# Substitutions in a Minibinder Against Evasin-1

The target was Evasin-1, a chemokine-binding protein of the tick Rhipicephalus sanguineus: EDDEDYGDLGGCPFLVAENKTGYPTIVACKQDCNGTTETAPNGTRCFSIGDEGLRRMTANLPYDCPLGQCSNGDCIPKETYEVCYRRNWRDKKN

The starting design was a helical minibinder of 92 residues: SEKEEKEYIEELKTLSLKEFRQRLIFVVRIGVFPVKFIKSLMKEYKKALLKRDPNSKDSKKLIKAIDKYVKSGSEKDLKNFYRVAKKVEKNQ

The two are predicted to dock like this:
Amino acid sequence: EDDEDYGDLGGCPFLVAENKTGYPTIVACKQDCNGTTETAPNGTRCFSIGDEGLRRMTANLPYDCPLGQCSNGDCIPKETYEVCYRRNWRDKKN
Amino acid sequence: SEKEEKEYIEELKTLSLKEFRQRLIFVVRIGVFPVKFIKSLMKEYKKALLKRDPNSKDSKKLIKAIDKYVKSGSEKDLKNFYRVAKKVEKNQ
Repeated sequence: EDDEDYGDLGGCPFLVAENKTGYPTIVACKQDCNGTTETAPNGTRCFSIGDEGLRRMTANLPYDCPLGQCSNGDCIPKETYEVCYRRNWRDKKN
Repeated sequence: SEKEEKEYIEELKTLSLKEFRQRLIFVVRIGVFPVKFIKSLMKEYKKALLKRDPNSKDSKKLIKAIDKYVKSGSEKDLKNFYRVAKKVEKNQ
């Protein structure tokens, strides 16, 4: 039912950085919360900056973000970069 | 955006049905993608199900959930798809 607790479908939040046009890419391939660990599917595109790296970014400024691909919970760098932004997201469920 | 979305769709089409489902579950779970993109992925997943595994109970359940969401775009139908897809994942 609509009042069920599926506002974000459960689980640990995966933080994202965005490119100039708003396309989101996760910054970590693994999240730990409430005694559980979730990993992004292998092959998922990611930035290898981590949640801490994202938090250190100034909102809405461009950064050269290292691209990677998720493997078993790790973002494996591909040695390429894309410009990415930390946006003011208060609710990732938009 | 449209370029990145098309590239993502083409990537997923190269995967097994199981891997495609896993990636689609994740796209739905993280909740940062627009409804239009999610519908496009679901339509492609439905095509893959009909082509590769049309008669299984799991495919029929998934297609029914996809059709509801593609028609409505509602959060309720998205959550229903997620629930159905997670059950299918657990059975494998």

The target's site combined a glycine-rich loop from Asp5 to Cys12 with hydrophobic surfaces around Phe14, Ile26 and Pro41 and around Val16, Tyr23 and Pro24, alongside polar residues such as Thr21, Glu38 and Thr44. All structures and effects on binding were computed predictions, not measurements.

## 1. Glu4Val/Phe33Arg

Binder Glu4, in helix 1, hydrogen-bonded to target Asn19 and touched Tyr23, while the binder's loop residue Phe33 rested against target Tyr23 and Pro24. Swapping in Glu4Val/Phe33Arg was predicted to leave a far weaker binder.

No reliable binding arrangement emerged. Placing a charge against two rings was a plausible cause, but the loss of Glu4 could also have contributed. The starting design was kept.

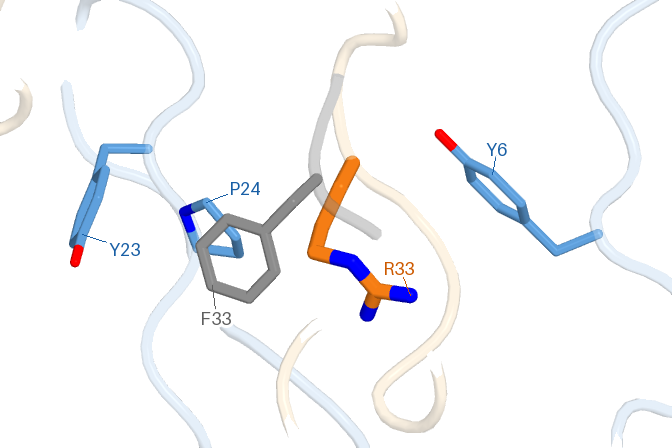
Phe33Arg is shown with target Tyr6, Tyr23 and Pro24, with the old side chain gray, the new one orange and target residues blue. Only one of the repeated predictions is pictured each time, with dashes for its possible hydrogen bonds; the description keeps to bonds found in a majority of the models.

## 2. Tyr82Ser

Binder Tyr82, in helix 5, lay against target Leu9. Tyr82Ser seemed inconsequential for predicted binding and was not adopted.

Serine made no lasting contact, and the binder shifted, gaining hydrogen bonds from its Ser1 and Glu4 to target Thr21. Either the ring contributed little or these bonds offset its loss.

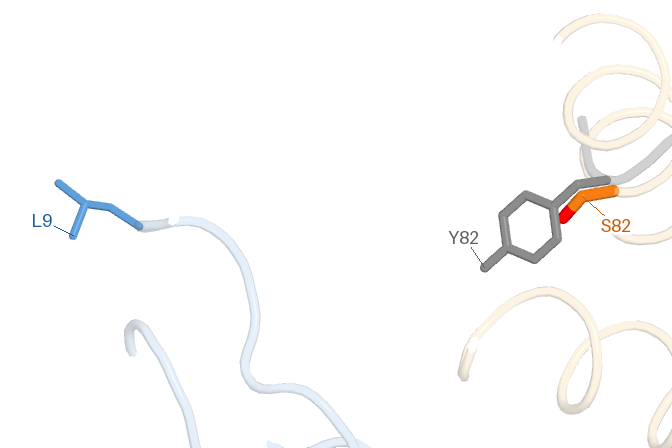
Tyr82Ser is shown with target Leu9.

## 3. Glu89Asp/Lys90Arg

Neither Glu89 nor Lys90, in binder helix 5, consistently touched the target. Once Glu89Asp/Lys90Arg was introduced, modelled binding became neither tighter nor weaker.

Both replacements preserved charge and stayed off the interface, which probably explained the tolerance. The pair was set aside.

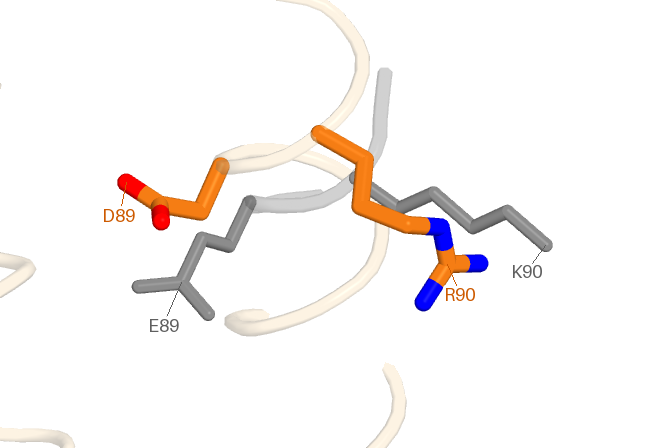
Glu89Asp/Lys90Arg is shown, with no target residue near enough to draw.

## 4. Tyr82Ile

This mutant replaced binder Tyr82, the ring against target Leu9, with isoleucine. The prediction marked Tyr82Ile as a setback, and it was discarded.

Ile82 touched target Asp8 instead. The binder shifted, and its Arg29 lost a hydrogen bond to the backbone of target Cys12. Since serine had been tolerated, the likely problem was how the branched side chain repositioned the binder, more than the missing ring.

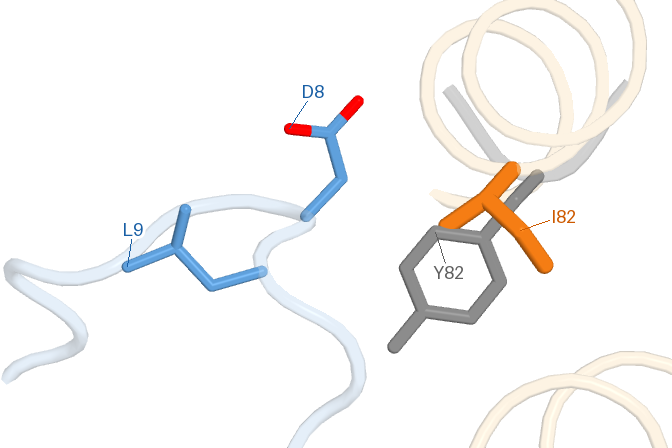
Tyr82Ile is shown with target Asp8 and Leu9.

## 5. Ile30Asp

Binder Ile30, in helix 2, packed against target Phe14. Given Ile30Asp, computed binding dropped sharply.

The binder could no longer be placed with confidence. A carboxylate is costly to remove from water, and a phenyl ring presumably offered little in return. Ile30 was retained.

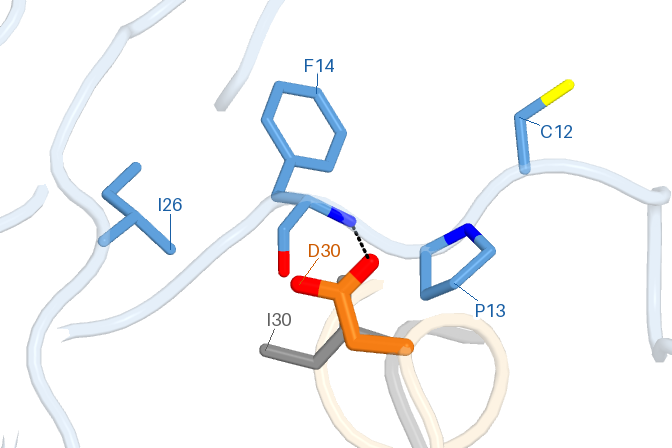
Ile30Asp is shown with target Cys12, Pro13, Phe14 and Ile26.

## 6. Ile38Leu/Lys90Arg

Binder Ile38, in helix 3, made no persistent target contact, nor did Lys90. The Ile38Leu/Lys90Arg mutant probably lost predicted affinity and was not kept.

Neither new side chain engaged the target. Elsewhere the binder gained contacts with target Thr21 and Gly43 and lost one with Tyr6, which did not clearly explain the result.

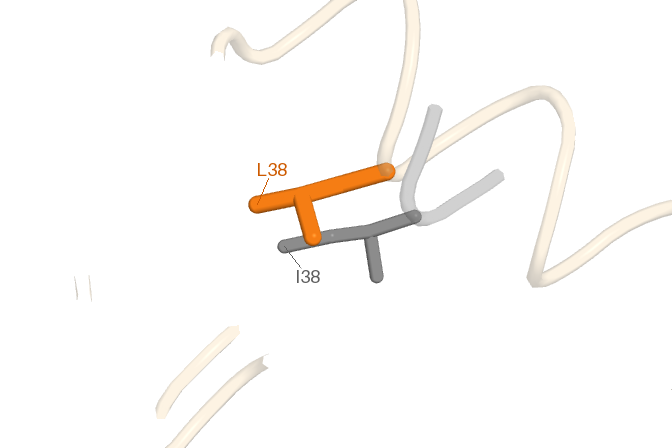
Ile38Leu is shown, with no target residue near enough to draw.

## 7. Gly31Gln/Tyr82Ile

Gly31, in a binder loop, only grazed target Lys92, while binder Tyr82 met target Leu9. Swapping in Gly31Gln/Tyr82Ile was predicted to weaken binding, so the starting design remained.

Gln31 brushed target Leu9 to Gly11 and Lys92, and Ile82 kept the Leu9 contact. As with Tyr82Ile alone, the binder shifted and its Arg29 lost the bond to target Cys12. Isoleucine may therefore have sufficed to cause the loss.

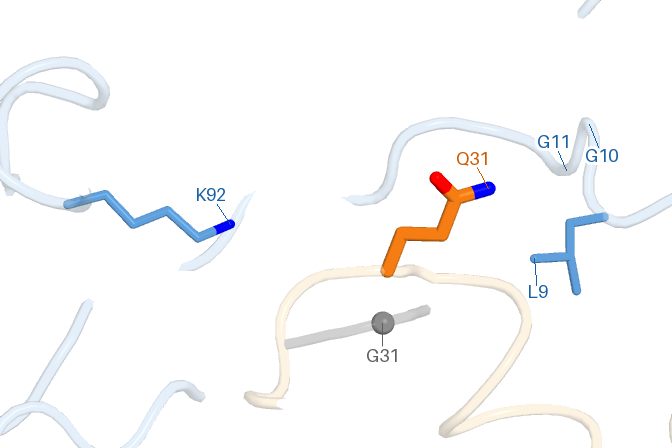
Gly31Gln is shown with target Leu9, Gly10, Gly11 and Lys92.

## 8. Glu75Gln

Binder Glu75, in helix 5, made glancing contact with target Tyr6 and Gly7. Placed in the best design so far, Glu75Gln appeared to make no difference to computed binding.

Gln75 settled against target Tyr6, binder Arg29 moved its backbone hydrogen bond from target Cys12 to Leu9, and binder Val32 lost contact with target Val16. Gains and losses may have cancelled, and Glu75 stayed.

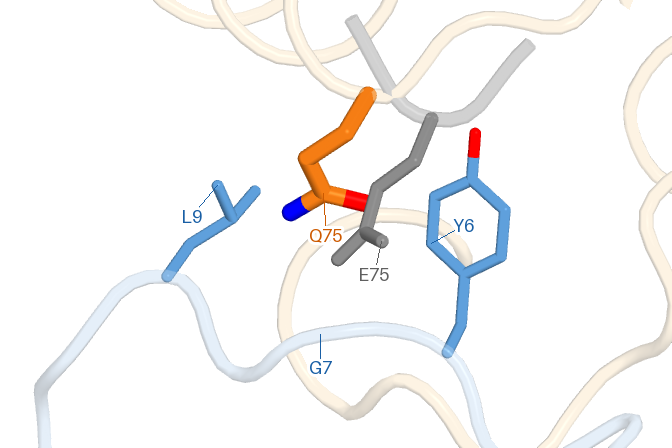
Glu75Gln is shown with target Tyr6, Gly7 and Leu9.

## 9. Arg29Lys

Binder Arg29, in helix 2, touched target Gly11 and Phe14, hydrogen-bonded to the Cys12 backbone and formed a salt bridge with Glu38. With Arg29Lys introduced, the design was predicted to bind neither more nor less tightly.

Lysine preserved the salt bridge, the hydrogen bond and the Phe14 contact, suggesting that either long, positive side chain could serve. Arginine was kept.

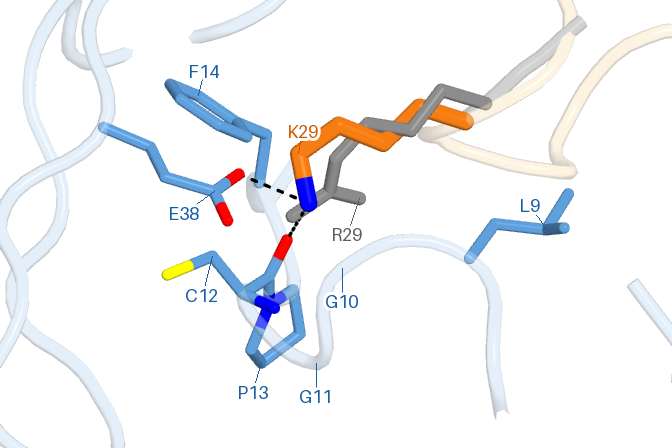
Arg29Lys is shown with target Leu9 through Phe14 and Glu38.

## 10. Ser40Pro/Lys90Arg

Binder Ser40, in helix 3, and Lys90 both lacked stable target contacts. Ser40Pro/Lys90Arg was a predicted improvement and became the best design so far.

Both residues remained off the interface, but binder Phe37 now touched target Gly22, and binder Arg23 hydrogen-bonded to the backbone of target Gly43. Proline may have reshaped helix 3, though this comparison could not separate the two substitutions.

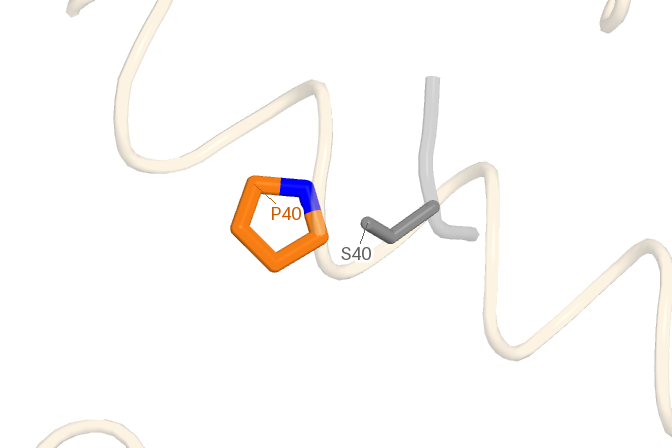
Ser40Pro is shown, with no target residue near enough to draw.

## 11. Ile38Leu

Binder Ile38 still had no steady partner on the target. The Ile38Leu mutant, now carrying Pro40 and Arg90, gained predicted affinity and was carried forward.

Leu38 also stayed clear of the target, while binder Arg29 gained contact with target Leu9. This sequence differed from mutant 6 only by Pro40, so proline mattered in this combination, perhaps by changing how leucine fitted within the binder.

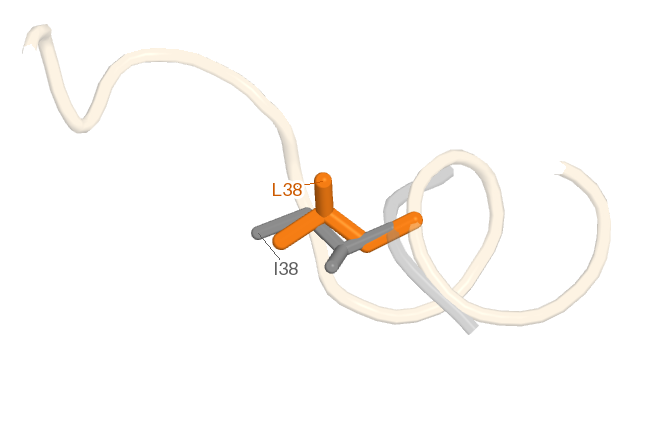
Ile38Leu is shown, with no target residue within drawing distance.

## 12. Arg52Lys

Binder Arg52, further along helix 3, made no sustained target contact. Given Arg52Lys, modelled binding rose, and the substitution was retained.

Lys52 did not engage the target either. Binder Arg23 gained a hydrogen bond to target Thr44, and binder Ser1 lost contact with target Thr21. How lysine produced the benefit was unclear.

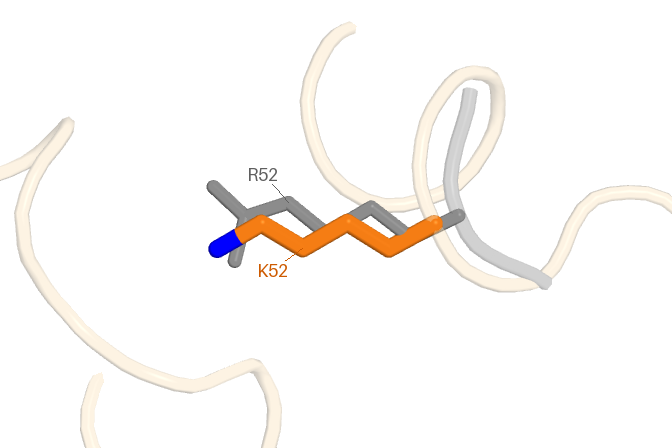
Arg52Lys is shown, with no target residue near enough to draw.

## 13. Phe26Val/Ile30Leu

Binder Phe26, in helix 2, nestled among target Phe14, Ile26, Ala40 and Pro41, and binder Ile30 also met Phe14. Swapping in Phe26Val/Ile30Leu was predicted to leave a much weaker binder than the best design so far, and the pair was rejected.

No dependable complex was obtained. Both replacements were hydrophobic, so size and shape probably mattered. Valine may have been too short, although leucine could have shared the blame.

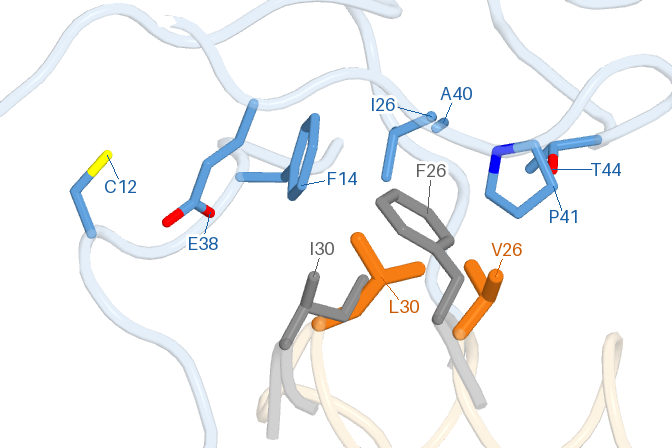
Phe26Val/Ile30Leu is shown with target residues including Phe14, Ile26, Ala40 and Pro41.

## 14. Phe26Arg

Here only binder Phe26, the ring against target Phe14, Ile26, Ala40 and Pro41, was replaced. Phe26Arg appeared strongly unfavorable to predicted binding and was discarded.

The binder's position became uncertain. Arginine had ample length, but its charge and flexibility probably suited this nonpolar patch poorly.

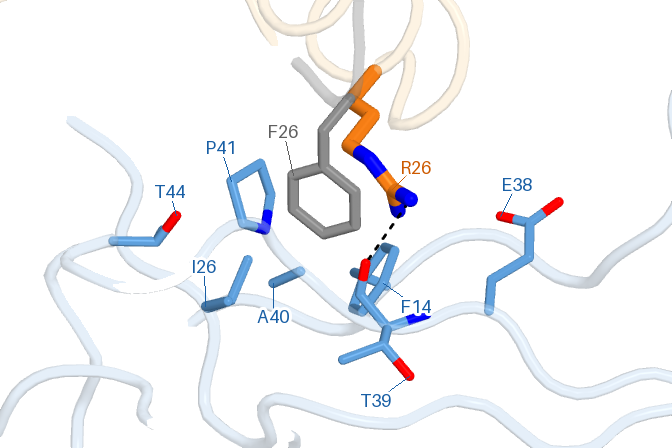
Phe26Arg is shown with target residues including Phe14, Ile26, Glu38, Ala40 and Pro41.

## The resulting design

The best design overall was mutant 12, carrying Ile38Leu/Ser40Pro/Arg52Lys/Lys90Arg: SEKEEKEYIEELKTLSLKEFRQRLIFVVRIGVFPVKFLKPLMKEYKKALLKKDPNSKDSKKLIKAIDKYVKSGSEKDLKNFYRVAKKVERNQ

It was predicted to bind far better than the starting design, with a confidently modelled interface, although none of the four substituted residues steadily touched the target.

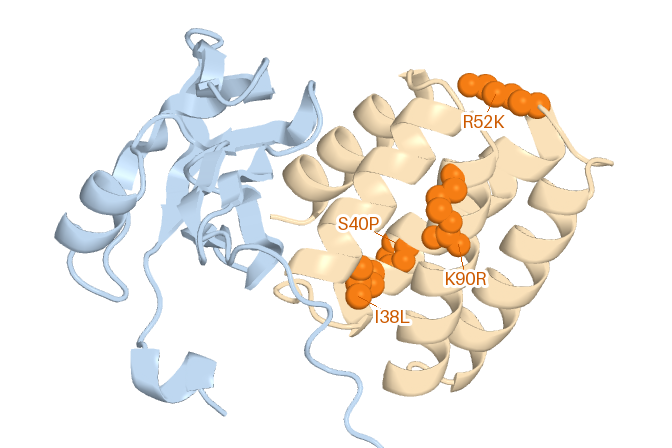
The final complex is shown with the target pale blue, the binder pale orange and the substituted side chains as orange spheres.

## What the predictions favored

The predictions favored a hydrophobic center: an aromatic ring at binder position 26 and a nonpolar residue at 30 around target Phe14, with binder Val32 and Phe33 covering target Val16, Tyr23 and Pro24. Beside it, arginine or lysine at binder position 29 paired with target Glu38 and the Cys12 backbone.

In the final model, binder Glu5, Tyr8, Lys36 and Phe37 added hydrogen bonds and aromatic packing around target Thr21 to Tyr23, and binder Arg23 bonded to target Gly43 and Thr44. These positions were not varied. Binder helix 5 met target Tyr6 and Leu9 and tolerated Gln75 or Ser82.

The changes to avoid were charged replacements in the center (Arg26, Asp30 and possibly Arg33), the Val26/Leu30 pair, and isoleucine at 82. The predicted gains came from leaving the center intact and altering residues away from the interface, chiefly in helix 3, where the value of one substitution could depend on another.